Fitting a minibinder to a thiol:disulfide interchange protein

A site built largely from loops poses a mixed chemical problem: nonpolar side chains that could be buried lie beside charged groups and backbone atoms that need polar partners. Here the site belonged to a thiol:disulfide interchange protein from Pseudomonadota, and the binder was a 66-residue minibinder. Nothing was measured in a laboratory; all structures and effects on binding were computed.

Target sequence: MQRRHFSALAAASLGLGLARTAAAQGAPVAGQDYQSVASPAPVAAPPGTVDVVEFFSYACPHCFEFEPTLEAWLKTKPAGVHFHRYPVRFLVNYINFQPMYFTLEQMDLVDAMQQKVFNAFHLEHQRLDKPDDIAAFMTKNGVDAKRFMSIFNSFATHAKVQQANQLMDTYGVNGVPTIVVGGTYQTSPTLAKGAEHTTAVVEYLVAKMRGGH

Starting binder sequence: MVIEIDEYDLFNLLFRLHRQGYEVIPDEDNDDYLLSNEDEDGRRYYYYVLRNPDGKRRIVRWYRRR

Co-folded model of the target and the binder:
């Protein structure tokens, strides 16, 4: 009797309560608004900054919902934040989302394209699972598909995918979106009980780690 | 027992199961999923994740034949 695995997971996934905003009630609380990663792994960041990484998937509706809040927050240039993303490893029909993201990153096209990829998948119902479909999507959006596919297939892109997979395993990332701060702490809209509170928790953790306490 | 989840939560459920060692095999044209793992005797067992029109997913035990 594999009696409660799916029921318990379904019941636990909806923290939709009318939670008050934590901003009115003080500093984020360990074990409630954030938690330690499974195994800390420091990642180098420019002097005076803390590494902040979002683990995400283009196929995830929660990541799609979070993206506008995340982008608005990044435009405020939050102090001490060195931000990047790792696309998560998943099944064969999403495996190409990892090299697609890292190709956009290497071409400095994430800001221009991130929301467009999310919209294509969630609103326009484009699968984007085959390399030819990805190349056609890039052409339609004004990206040089030949250059894109050259980077997509490169050793550098494969190395980035491997690093992301290693850190996902090391940190124990089991849901997305998840933000890891300084290779030490993790938070998410689920833990922080809201998208805007998630970014406030990240700022708190960055300040905490920059203070050297 | 029949388990229902919202479509919105499907990705993270499949992701967690994959991280726990489940094989998660998409059904190409139906947007359904076959889930499999091994019990402690090494026998494979299966669930199927069906798409319902109401935006819910139903997870049912599936028995492979032949």
């Amino acid at each position: 009797m594999q009696r409660r695995h799916f029921s318990a997971l379904a019941a636990a996934s909806l923290g939709l309560g009318l939670a008050r905003t934590a901003a009115a009630q003080g500093a984020p609380v360990a074990g409630q608004d954030y938690q330690s990663v499974a195994s800390p792994a420091p990642v180098a960041a420019p002097p005076g900054t803390v590494d902040v990484v979002e683990f995400f998937s283009y196929a995830c509706p929660h990541c799609f919902e979070f993206e506008p809040t995340l982008e608005a927050w990044l435009k405020t240039k939050p102090a001490g934040v060195h931000f990047h993303r790792y696309p998560v490893r998943f099944l064969v029909n999403y495996i190409n989302f990892q090299p697609m993201y890292f190709t956009l990153e290497q071409m400095d096209l994430v800001d221009a394209m991130q929301q467009k990829v999310f919209n294509a998948f969630h609103l326009e119902h484009q699968r984007l699972d085959k390399p030819d479909d990805i190349a056609a999507f890039m052409t339609k959006n004004g990206v040089d598909a030949k250059r894109f596919m050259s980077i997509f297939n490169s050793f550098a892109t494969h190395a980035k995918v491997q690093q992301a997979n290693q850190l996902m395993d090391t940190y124990g990332v089991n849901g997305v979106p998840t933000i890891v701060v300084g290779g030490t702490y993790q938070t998410s809209p689920t833990l922080a009980k809201g998208a805007e509170h998630t970014t406030a928790v990240v700022e708190y953790l960055v300040a905490k780690m920059r203070g050297g306490h | 027992m029949v388990i229902e989840i919202d479509e919105y939560d499907l990705f993270n459920l499949l992701f967690r199961l994959h991280r726990q060692g489940y094989e998660v095999i998409p059904d190409e044209d139906n947007d359904d999923y076959l889930l499999s793992n091994e019990d402690e005797d090494g026998r494979r067992y299966y669930y199927y994740v069906l798409r319902n029109p109401d935006g819910k997913r139903r997870i049912v035990r599936w028995y492979r034949r032949r």

At the start, the binder's first helix lay across target residues P61, H62, F90 and M168, and its second strand touched the target's L91. Each trial edited the running best, initially this starting design.

1. For the H18Y variant, binding was predicted to be better. Position 18, in the binder's first helix, rested against the target's F90 before and after, so the larger tyrosine ring may simply have covered that aromatic side chain more fully. Elsewhere, the binder's Y8 gained a hydrogen bond to target H62 and lost its packing against target E65. The edit was carried forward.

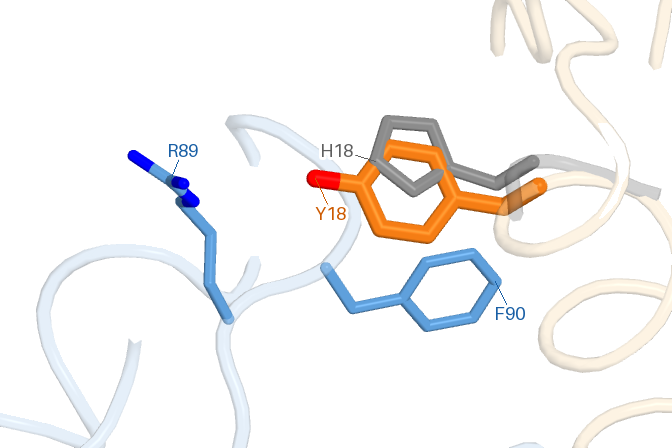
H18Y beside target R89 and F90, with the old side chain in gray, the new one in orange and target residues in blue. Throughout, dashed lines are the polar contacts of just the one model drawn; the text follows the consensus of the predictions, so the two can differ.

2. With V24I and P26Y, both in the second strand, the running best was predicted to be outperformed. Valine had touched only the target's L91, whereas isoleucine also reached F90 and made a backbone-to-backbone hydrogen bond with V92. Proline had grazed the target's N93, whereas tyrosine lay against L91, Y94 and F121 and bonded to N93 through its backbone. Removing a proline frees a backbone NH and generally suits a strand. The pose also shifted, and neither edit could be credited alone. Both were kept.

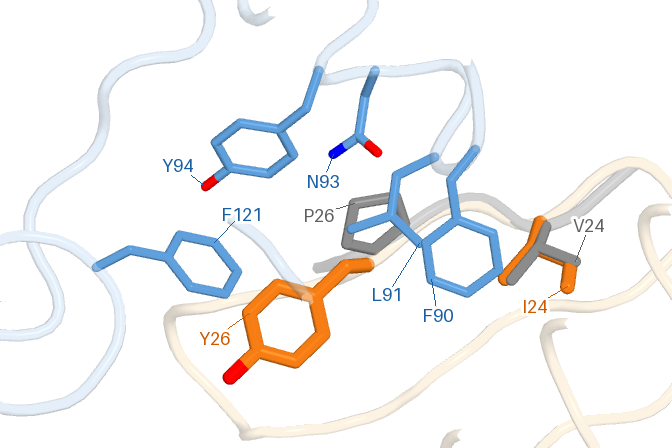
V24I and P26Y near target F90, L91, N93, Y94 and F121, with the old binder laid onto the new pose.

3. The variant with F11V and E23D was expected to bind far worse. In the helix, the binder's F11 had contacted target C60, P61, F90 and V176, and the shorter valine no longer reached V176. Strand position 23 touched the target's V92 with either acid. An underfilled space at position 11 seemed the likelier cause, and both edits were dropped.

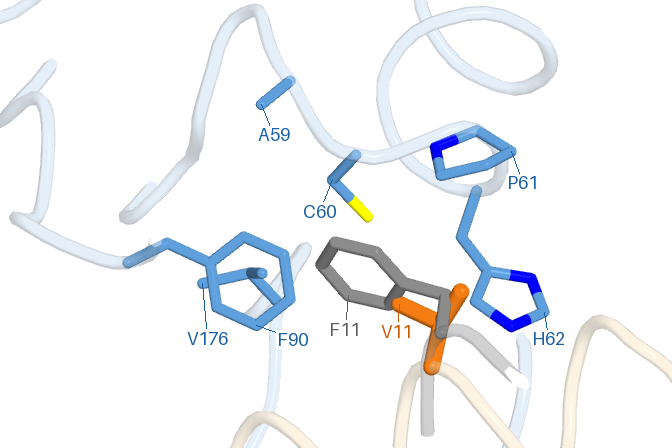
F11V among target C60, P61, F90 and V176.

4. In the variant with E7R, F15W and Y33E, modelled binding was far weaker than in the running best. In the binder's helix, E7 had brushed target P61, and F15 had nestled among target V88, F90, M168 and N174 through V176. Its Y33, in the third strand, had touched target L91. The variant could not be placed reliably on the target, so contacts could not single out a cause. The running best stood.

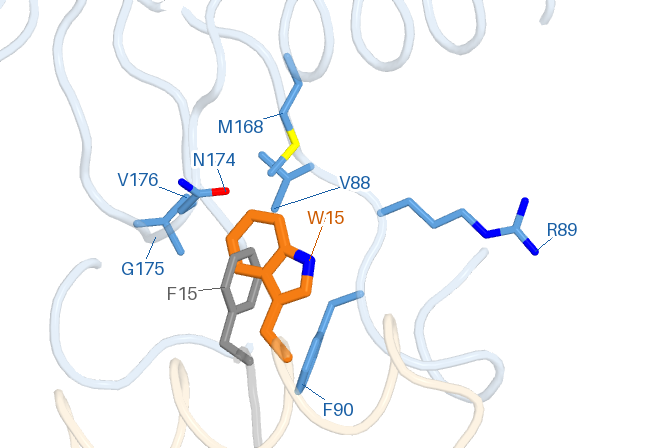
F15W among target V88, F90, M168, N174, G175 and V176.

5. The predicted outcome of R19I, I24L and D29Y was a large loss of binding. The edits removed the charges behind two salt bridges, from the binder's helical R19 to target D169 and from its loop residue D29 to target R127. R19 had also hydrogen-bonded to target V173 and N174, while leucine at 24 reshaped a side chain that had faced target F90 and L91. No dependable bound arrangement emerged to separate these effects, and none of the edits was kept.

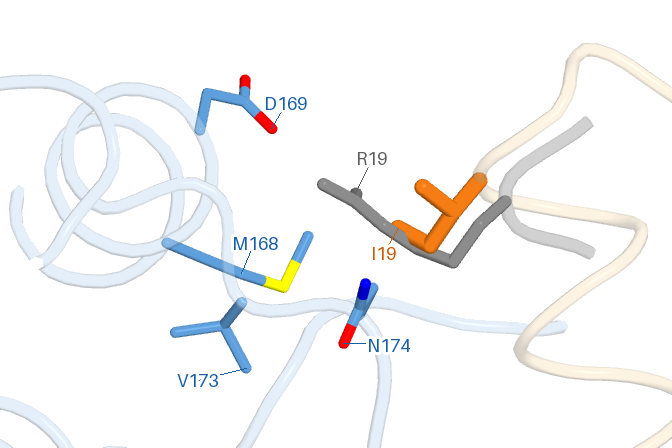
R19I beside target M168, D169, V173 and N174.

6. F11Y was predicted to hurt binding badly. The added hydroxyl hydrogen-bonded to the backbone of target C60, but the ring lost contact with target V176, and the binder's N12 lost its hydrogen bond to target H62. Both losses had also accompanied valine in trial 3, suggesting that this space fitted phenylalanine closely and that a new hydrogen bond could not repay a disturbed fit. F11 stayed.

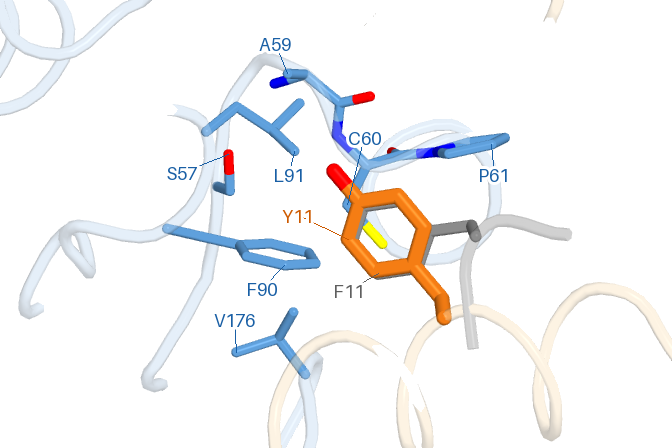
F11Y among target C60, P61, F90 and V176.

7. For the variant with Y8W, N12K and Y18F, all in the helix, computed binding was worse. Tryptophan at 8 still lay against target P61 and H62, but lost E65 and a backbone hydrogen bond to H62. Lysine at 12 only skimmed target H62 and T190, where asparagine had hydrogen-bonded to H62. Phenylalanine at 18 kept its packing but lacked the hydrogen bond that tyrosine had by then formed with the backbone of target R89. Any of these losses could have mattered, and the set was discarded.

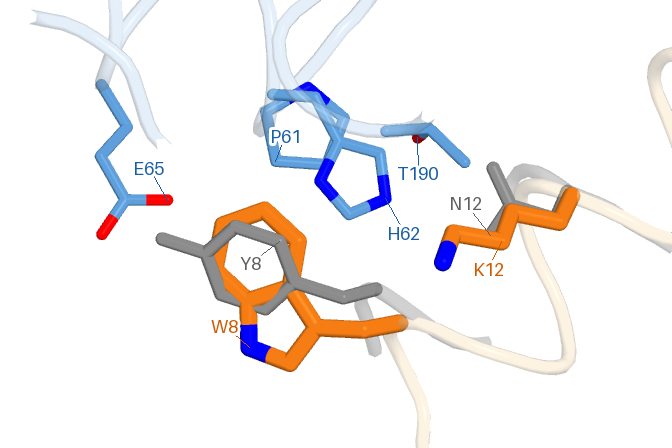
Y8W and N12K near target P61, H62, E65 and T190.

8. Against Y26S and D29Q, the running best was predicted to remain by far the better binder. Serine preserved the backbone hydrogen bond to target N93 but gave up the ring's contacts with L91, Y94 and F121. Glutamine lost the salt bridge to target R127 and found no lasting partner. The backbone bond apparently could not make up for these side chains, and both edits were dropped.

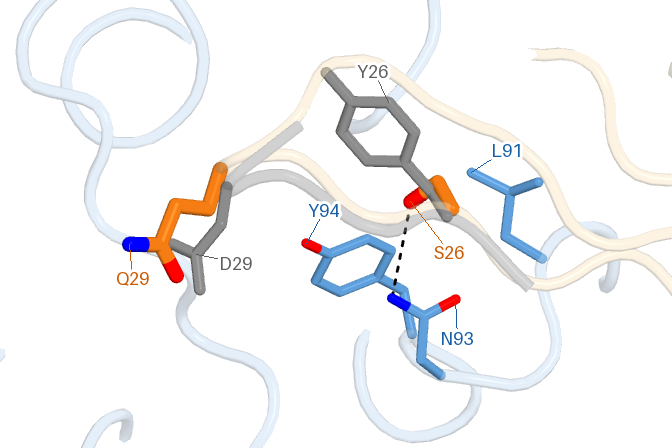
Y26S and D29Q with target L91, N93 and Y94, the old binder superimposed on the new pose.

9. The E28I variant was expected to bind better. In the binder's loop, glutamate had hydrogen-bonded to target Y94 and leaned on R127. Isoleucine instead settled against the target's F121 and H125. Covering those rings with a nonpolar side chain was probably worth more than a polar contact for which water could compete. The edit joined the running best.

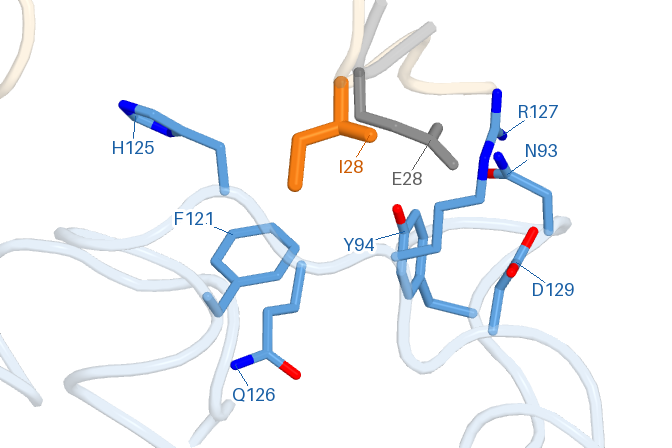
E28I near target Y94, F121, H125 and R127.

10. In the Y8W variant, modelled binding was about as strong as in the running best. Either ring covered target P61 and H62, and tryptophan gave up contact with E65 while gaining a backbone hydrogen bond to H62. This tolerance suggested that Y8W had not been the main problem in trial 7. Y8 was retained.

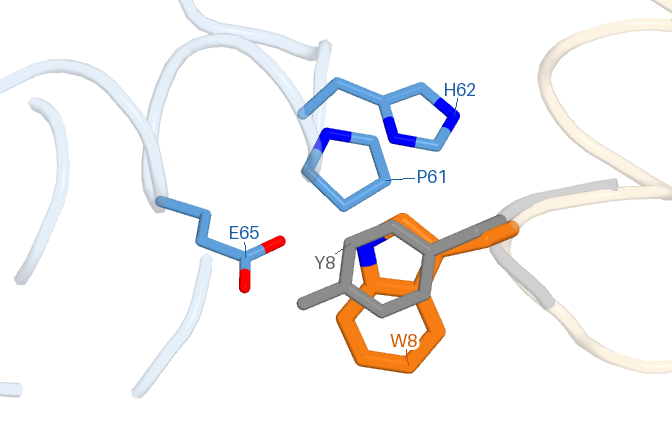
Y8W beside target P61, H62 and E65.

11. The predicted outcome of E7L, F15W and I25N was an improvement in binding. Leucine at 7 packed against target P61, where glutamate had held no steady contact. Tryptophan at 15 kept all of phenylalanine's neighbours and added a hydrogen bond to the backbone of target N174, plausibly through its ring NH. Strand position 25 touched target N93 either way. The gain came although the binder's R19 lost its contacts with target M168 and D169, and its E23 left target V92. All three edits were kept, with individual credit unresolved. Since W15 was accommodated here, the loss in trial 4 more likely arose from its companion edits or that combination.

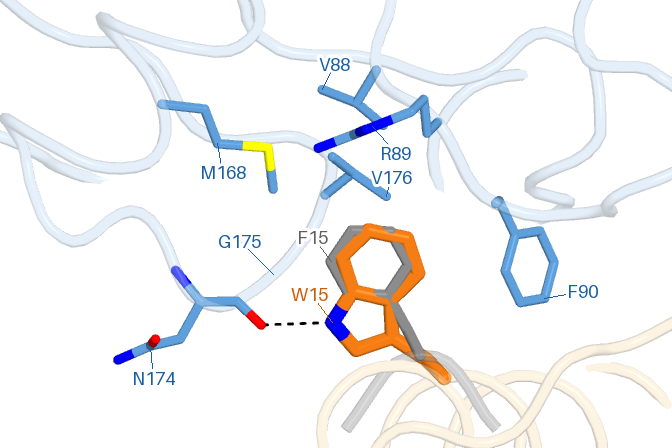
F15W with target V88, F90, M168, N174, G175 and V176.

12. L7I, Y18F and D29L together seemed not to matter for predicted binding. Isoleucine at 7 still touched target P61, and phenylalanine at 18 still lay against target R89 and F90, without the hydrogen bond. Leucine at 29 gave up the salt bridge to target R127. Meanwhile, the binder's I28 gained contact with R127 and its I24 lost F90. Both polar interactions thus appeared dispensable in this combination, which indirectly pointed to N12K in trial 7. The running best was unchanged.

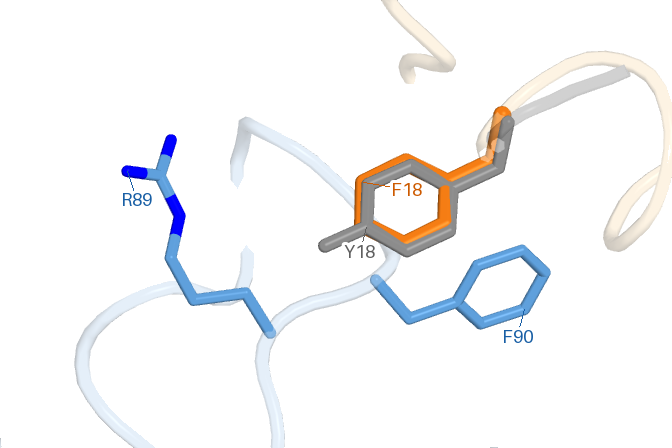
Y18F beside target R89 and F90.

13. For the Y18E variant, binding was predicted to be far worse. Tyrosine had covered target R89 and F90 and bonded to the R89 backbone; with glutamate, the binder had no trustworthy placement. An acid near an arginine might look attractive, but histidine, tyrosine and phenylalanine had all offered a ring to F90, and that was probably what the position needed. The edit was rejected.

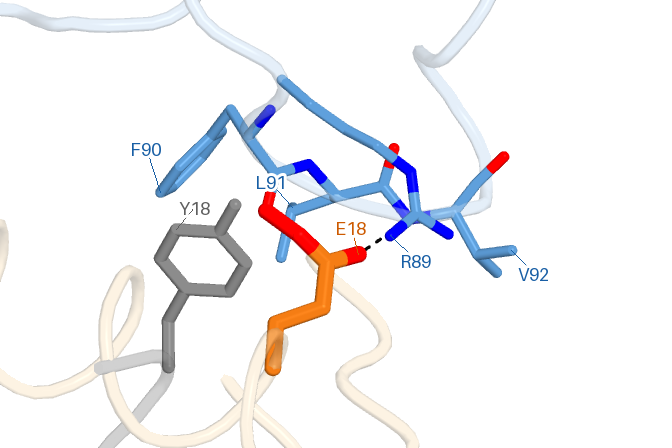
Y18E near target R89, F90, L91 and V92.

14. Compared with I24S, the running best was expected to be much the better binder. Serine maintained the backbone pairing with target V92 but lost the packing against F90 and L91. The binder's F11 also lost target H62 and V176, and new contacts elsewhere evidently did not compensate. As in trial 8, the strand seemed to need nonpolar bulk as well as backbone bonds. I24 stayed.

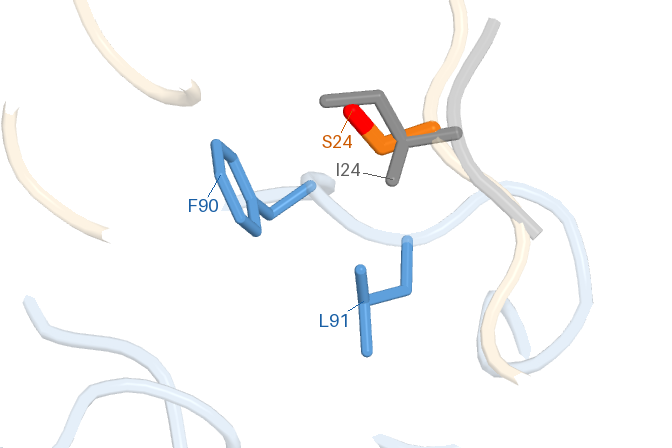
I24S beside target F90 and L91.

15. The I28D variant was predicted to bind far worse. Isoleucine had rested on target F121 and H125, while the aspartate variant gave no reliable complex to inspect. Charge alone was an incomplete explanation, because glutamate had earlier been accommodated here. Aspartate may have been too polar to cover the rings and too short to reach target Y94 as glutamate had. The edit was dropped.

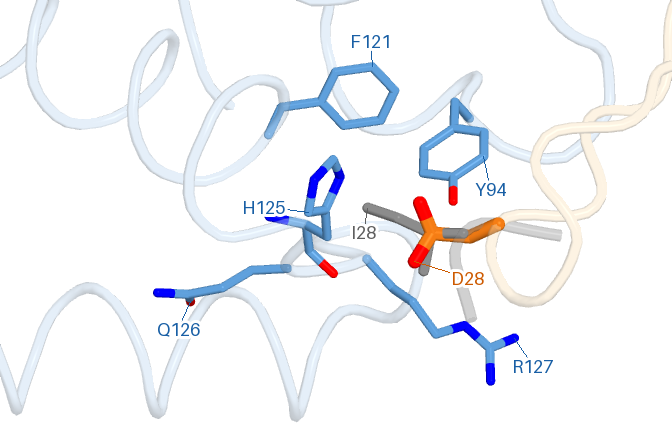
I28D near target Y94, F121, H125 and R127.

The overall best was the design from trial 11, carrying E7L, F15W, H18Y, V24I, I25N, P26Y and E28I. It was predicted to bind far better than the start, with a confidently modelled interface.

Final binder sequence: MVIEIDLYDLFNLLWRLYRQGYEINYDIDNDDYLLSNEDEDGRRYYYYVLRNPDGKRRIVRWYRRR

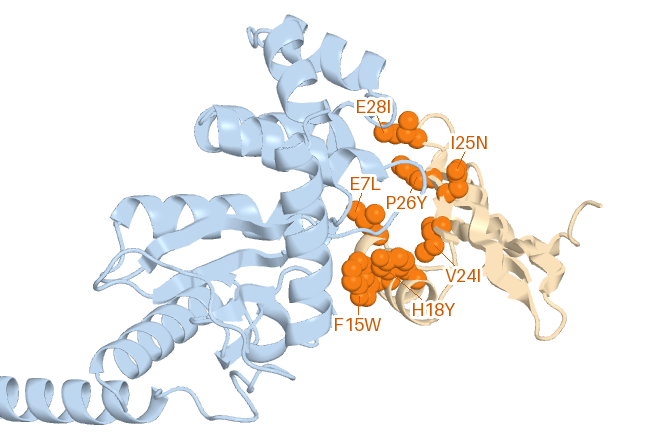
The final complex, with the target in pale blue, the binder in pale orange and side chains that differ from the start as orange spheres.

The predictions favored a binder that surrounded the target's F90 and L91 with aromatic and aliphatic side chains. On the binder's helix, this meant phenylalanine at 11, a large aromatic at 15 and a ring at 18. Tyrosine or tryptophan served at 8, and leucine or isoleucine at 7, both against target P61, while asparagine at 12 supplied a hydrogen bond to target H62. Along the binder's strand and loop, the predictions favored isoleucine at 24 and tyrosine at 26, which combined packing with backbone bonds to target V92 and N93, and isoleucine at 28 against target F121 and H125. The salt bridges from binder positions 19 and 29 appeared more negotiable. The clearest things to avoid were tyrosine at 11, glutamate at 18, serine at 24 and aspartate at 28; combined edits also cast suspicion on small side chains at 11 and 26 and on lysine at 12.